Mutational analysis of a minibinder against a Vagococcus DUF3892 protein

A binder for this site on the DUF3892 domain-containing protein from Vagococcus had to cover strands and loops that mix aromatic and aliphatic side chains with histidines, hydroxyls and exposed backbone. The chemical problem was to bury the nonpolar surface while leaving partners for the polar groups. All structures and binding effects described here were computed, and none should be taken as an experimental finding.

Target sequence: MIQHVTHIRIRNTEKQGTESIIEVLLALGETRPIKTMIEYLGIGGQYYYFNSTSDVTYIESVHPLYKDSYIRSCNYDGVYDNLMSLPHF

Starting binder, 91 residues: MSARERLERVERRYRDLEGLGPREGRQAIAVFLDFLLEELESVEDAERYYREVAELYQAYSRTSDPEEKRRILERVREILEEVAEKVRRAQ

The two are predicted to dock like this:
Amino acid sequence: MIQHVTHIRIRNTEKQGTESIIEVLLALGETRPIKTMIEYLGIGGQYYYFNSTSDVTYIESVHPLYKDSYIRSCNYDGVYDNLMSLPHF
Amino acid sequence: MSARERLERVERRYRDLEGLGPREGRQAIAVFLDFLLEELESVEDAERYYREVAELYQAYSRTSDPEEKRRILERVREILEEVAEKVRRAQ
């Protein structure tokens, strides 16, 4: 099942961009910690959101060797991740 | 689950918004967009409805004015009623 993300929760102000996201809110009401999202992505699950131009954008996990894993937009261009434009909760 | 049954769940979400905040309003619009996306090829004019509701969704997200949020929800509700009529007639 593909899960729809509507809001993001930011906590760590020392991290940049999507690395600062710790939880998301799903359209059907469930809050989901980033760790759970990454586990679901790892077994072939999918997440998406509507970006600032209302296009469907898929979410991927990133797994640095010596840092915590995090999520980002699949189409991240290296400059600005539109996932950061979602309302915060 | 049929398109009619899925749409009834969307309609119920809108009826349950009374007394709830902007987060729930935004999610109600999001769930309707999901329905329209799933039914792009089966509901008459679904692509036009999707584009209109998608614009309203972004406008809802951008405004901090509660009265504007209310007007946007009302416009989306009008579209939901049109879609519901078309789904009913196709059944």

In the starting model, binder helix 2 lay across target H4, T6, H7 and L25 to A27, helix 3 met target F50 to S54, and helix 1 reached target A27. Each trial mutated the running best, initially the starting design, and was compared with it.

Trial 1, D34W in helix 2, sharply reduced predicted binding. Binder D34 had hydrogen-bonded to target H4 and Y48 and rested against H4, whereas the variant could not be placed reliably. The indole probably supplied too much bulk and no substitute for the carboxylate's acceptor oxygens.

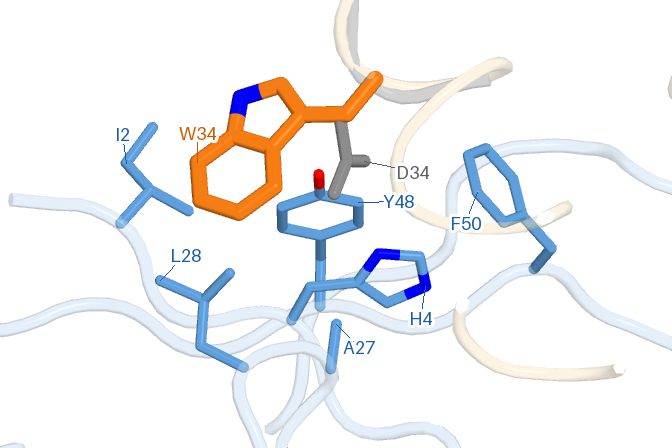
D34W laid onto the earlier pose near target H4 and Y48, with the old side chain gray, the new one orange and target residues blue. Dashes in these pictures mark polar contacts in a single prediction; the text counts only contacts that most of the models share.

Trial 2 combined Q27S in helix 2 with Y50K in helix 3 and ranked far lower. Binder Q27 had touched target T6, L25 and A27 and bonded to the L26 backbone; binder Y50 had lain against target F50 and bonded to the S54 backbone. No dependable complex emerged, and either the shortened side chain or the lost ring could have been responsible.

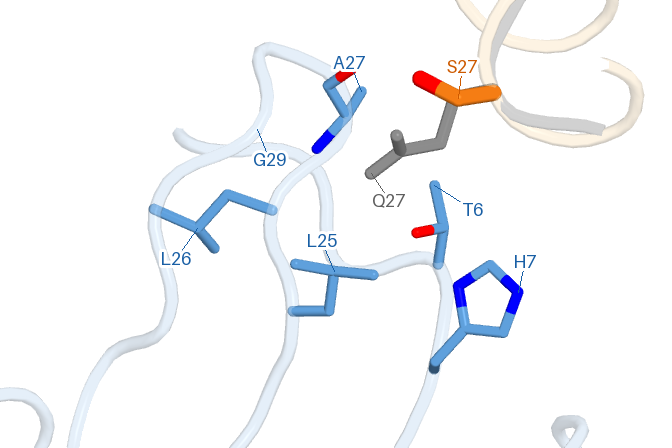
Q27S laid onto the earlier pose beside target T6, L25, L26 and A27.

In trial 3, R23N in helix 2 and Q58R in helix 3 were together computed to be unfavorable. Binder R23 had covered target L25 and F89, while binder Q58 had touched target S52 and hydrogen-bonded to S54 and the N51 backbone. Asparagine has less reach than arginine, and arginine lacks glutamine's side-chain acceptor, but the uncertain binding geometry left both explanations untested.

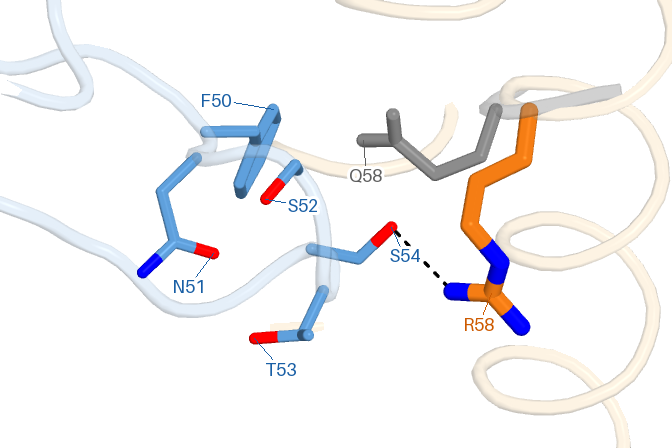
Q58R beside target N51, S52 and S54.

Trial 4, R26Y in helix 2, improved predicted binding and became the running best. The arginine had bonded to the target T6 backbone and contacted H7 and P87. Tyrosine gave up that bond but packed against all three residues. Binder R23 and Q27 also gained contact with target H7, and Q27 formed a hydrogen bond to T6. A flat ring appeared to suit the histidine and proline surface while helping its neighbors settle.

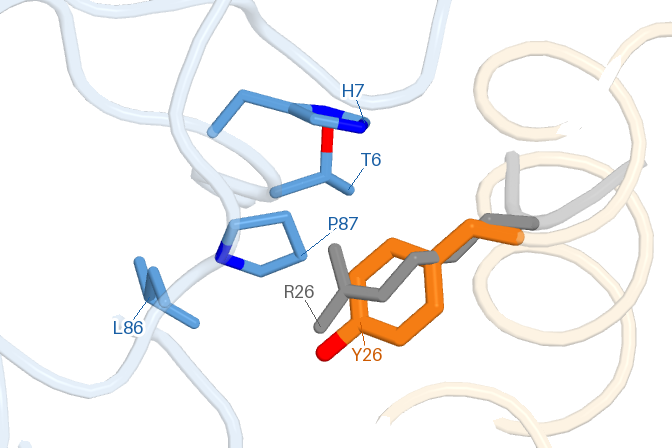
R26Y beside target T6, H7 and P87.

With A30T in helix 2, trial 5, computed binding fell steeply. Binder A30 had only grazed target H4, T6 and F50, and the variant had no reliable placement. The alanine probably occupied a gap too tight for a branched side chain; threonine is also less favorable in helices.

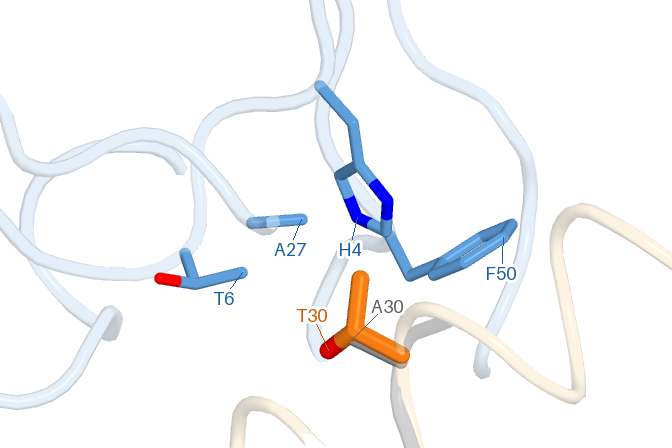
A30T laid onto the earlier pose among target H4, T6, A27 and F50.

Trial 6, R13M in helix 1, was predicted to weaken binding. Arginine had hydrogen-bonded to the target A27 backbone, whereas methionine, which has no side-chain donor, made no lasting contact. The contacts that binder R23 and Q27 had gained in trial 4 also disappeared, suggesting that R13 helped position the neighboring helix.

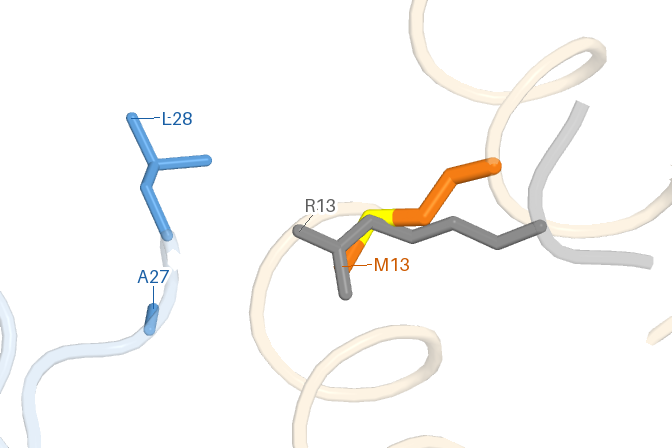
R13M near target A27 and L28.

Trial 7 introduced A54D in helix 3 and ranked much lower. Binder A54 had hydrogen-bonded through its backbone to target S54, and the variant yielded no trustworthy pose. Such a bond requires close approach, which a larger, charged side chain may have obstructed.

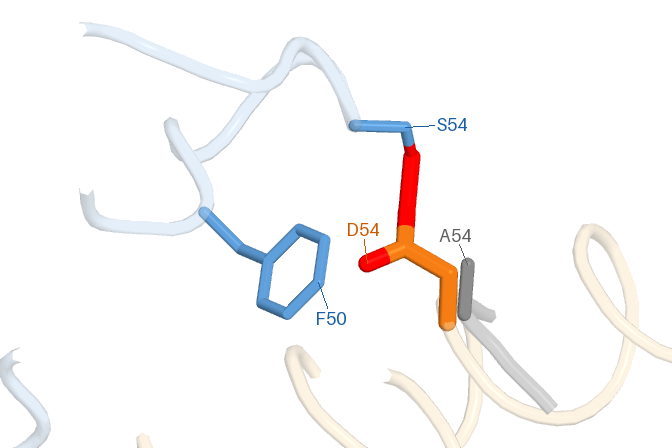
A54D near target F50 and S54.

Trial 8 paired Q27N with L40R, both in helix 2, and computed binding went up. Binder N27 kept glutamine's hydrogen bonds to target T6 and the L26 backbone and added one to the A27 backbone. It still touched T6 and A27 but no longer H7 or L25. Binder position 40 had no persistent target contact before or after. The shorter amide plausibly fitted the backbone better, although neither mutation was isolated. Both were carried forward in the running best.

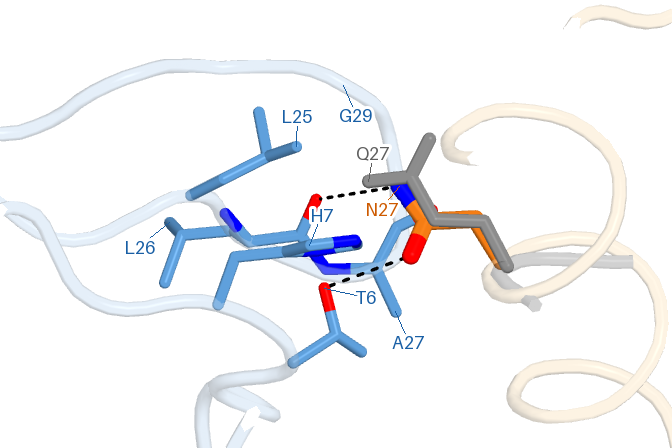
Q27N beside target T6, L26 and A27.

Predicted binding was essentially unchanged in trial 9, which combined Y57M and Q58N in helix 3. Methionine lay against target F50 as tyrosine had, and binder D34 gained contact with that ring. Binder N58 only brushed target S52 and S54, losing glutamine's hydrogen bonds. Gains and losses may have offset each other, and neither mutation was retained.

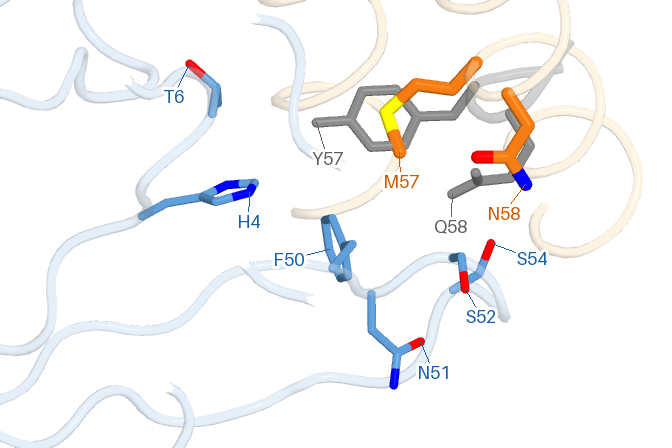
Y57M and Q58N near target F50, N51, S52 and S54.

Trial 10, A54E, was computed to be strongly unfavorable. A well-defined complex, with its bond from the binder backbone to target S54, was no longer predicted. Glutamate's extra reach offered no remedy over aspartate, consistent with crowding or the cost of burying a charge.

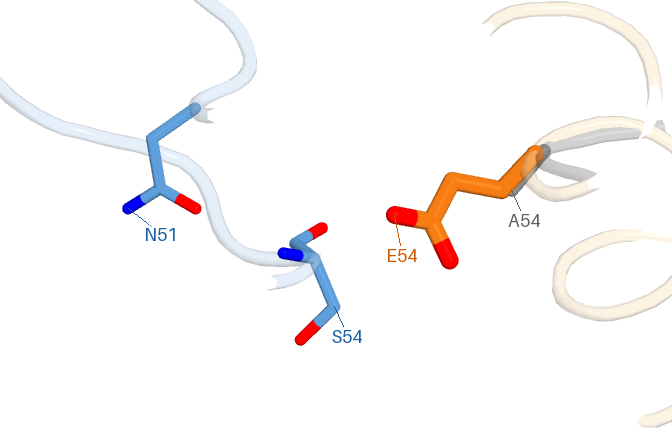
A54E near target N51 and S54.

In trial 11, A54S reduced predicted binding. The new serine lost alanine's backbone hydrogen bond and made only marginal contact with target S54. Because even a neutral hydroxyl was unfavorable, charge alone seemed insufficient to explain this position's sensitivity.

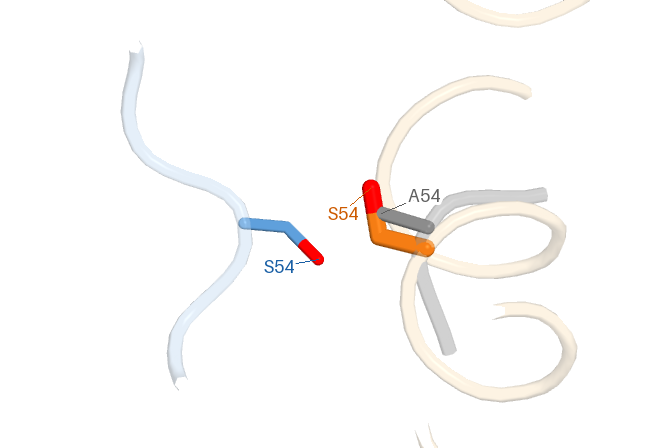
A54S opposite target S54.

Trial 12, V31T in helix 2, ranked lower. Both residues sat against target A27, so the contacts did not explain the difference. Threonine resembles valine in shape but replaces a methyl with a hydroxyl, which may have been costly to bury against alanine.

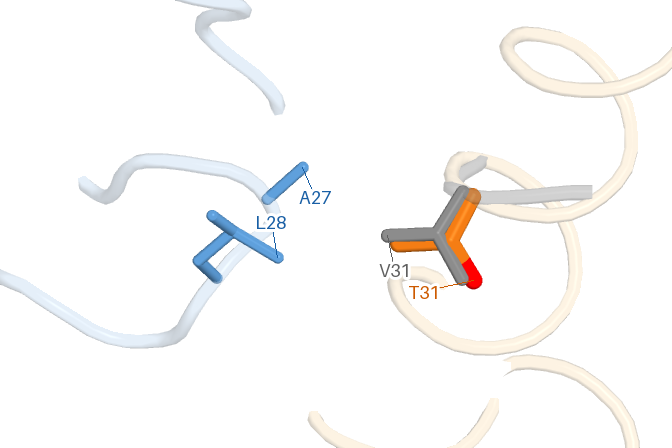
V31T beside target A27 and L28.

Trial 13 combined D34F and Y50I and was predicted to weaken binding greatly. Neither side chain could reproduce the original hydrogen bonding, from binder D34 to target H4 and Y48 or from binder Y50 to the target S54 backbone. No reliable pose was found. The result resembled that for D34W, but the two contributions could not be separated.

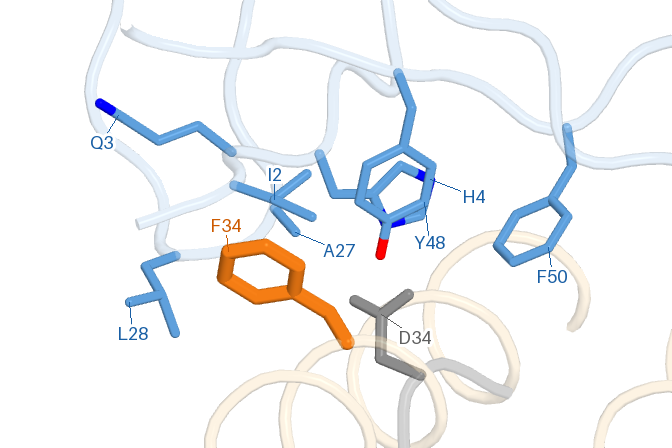
D34F near target H4, Y48 and F50.

Trial 14, A54G, was computed to be favorable and became the running best. Glycine kept the backbone hydrogen bond to target S54, so no new contact accounted for the gain. Together with the serine, aspartate and glutamate results, this suggested that space was limiting and that removing even a methyl eased the approach, despite glycine's usual cost in a helix.

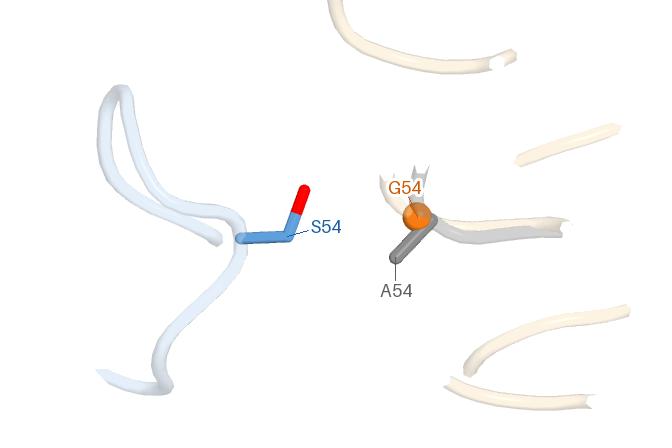
A54G opposite target S54.

Trial 15, A30L with D34W, drove computed binding far down. Binder A30 had lightly touched target H4, T6, A27 and F50, beside the bonds from binder D34 to target H4 and Y48. The variant could not be positioned with confidence. Leucine may have added crowding, but D34W alone had already caused a large predicted loss.

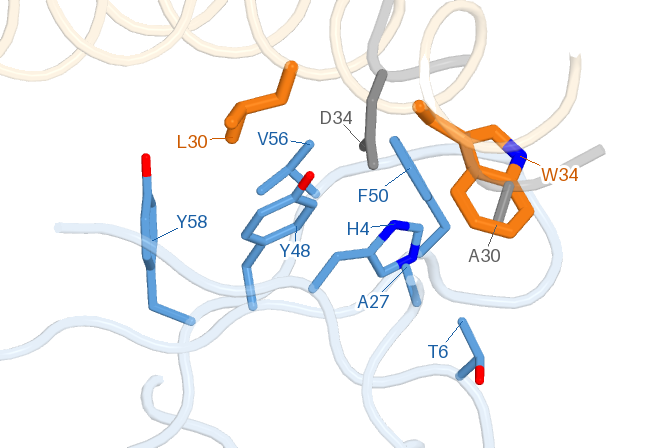
A30L and D34W near target H4, T6, Y48 and F50.

Trial 16 paired Y14F in helix 1 with Q58N and ranked lower. Binder position 14 made no steady target contact with either ring. Binder N58 retained the contact with target S52 and the hydrogen bond to S54, but its backbone partner shifted from target N51 to S52.

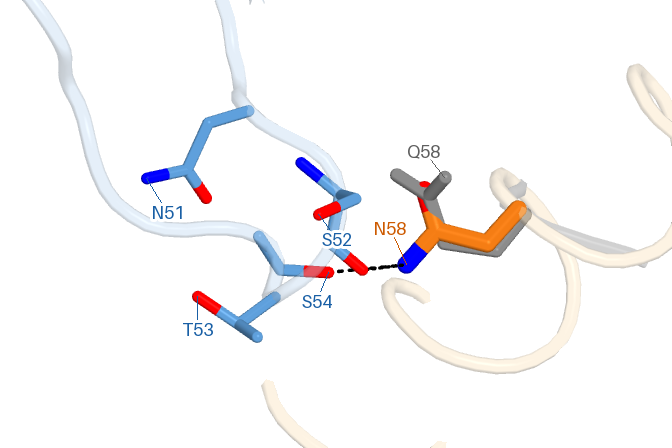
Q58N, made together with Y14F, beside target N51, S52 and S54.

In trial 17, Q58N alone also reduced predicted binding, with the same shift from the target N51 backbone to S52. Y14F was therefore not needed to explain the preceding loss. Glutamine's extra methylene probably allowed it to reach N51. The neutral result in trial 9 may have reflected compensation by Y57M or the different background, which still contained binder A54.

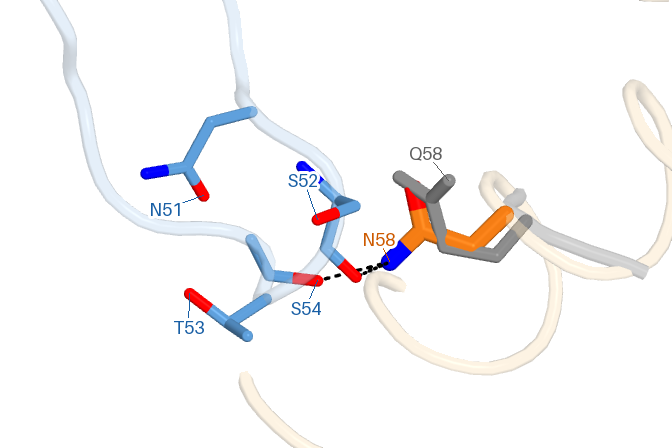
Q58N alone beside target N51, S52 and S54.

The best design overall came from trial 14 and carried R26Y, Q27N, L40R and A54G. It ranked far higher than the start, and its interface was predicted with confidence.

Final sequence: MSARERLERVERRYRDLEGLGPREGYNAIAVFLDFLLEERESVEDAERYYREVGELYQAYSRTSDPEEKRRILERVREILEEVAEKVRRAQ

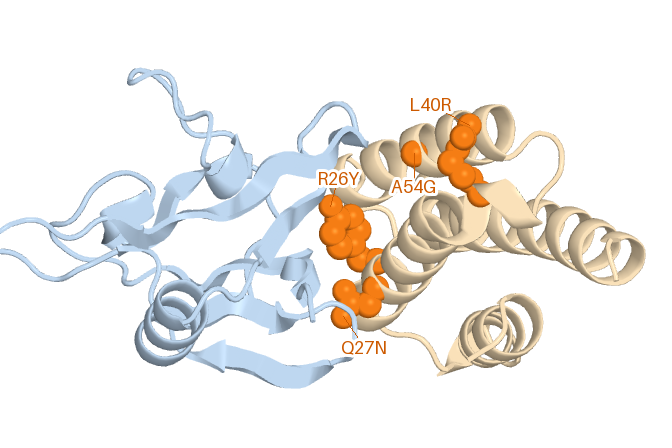
The final complex, with the target pale blue, the binder pale orange and the side chains that differ from the start as orange spheres.

Along binder helix 2, the predictions favored tyrosine at 26 against target T6, H7 and P87, nonpolar valine at 31 against target A27, and aspartate at 34 for target H4 and Y48. They also favored a short amide at 27 for target T6 and the L26 and A27 backbone, although that gain was shared with L40R. Binder R13 supplied a donor to the target A27 backbone, and binder R23 covered target H7 and L25. Target F50 was met by binder L33, Y50 and Y57, of which L33 was never varied and the others only in pairs. On helix 3, the predictions favored glycine at 54 and glutamine at 58 for the target N51 to S54 segment. They disfavored enlarging binder positions 30 or 54, placing an aromatic ring at 34, adding a hydroxyl at 31, removing the donor at 13, or shortening 58 on its own.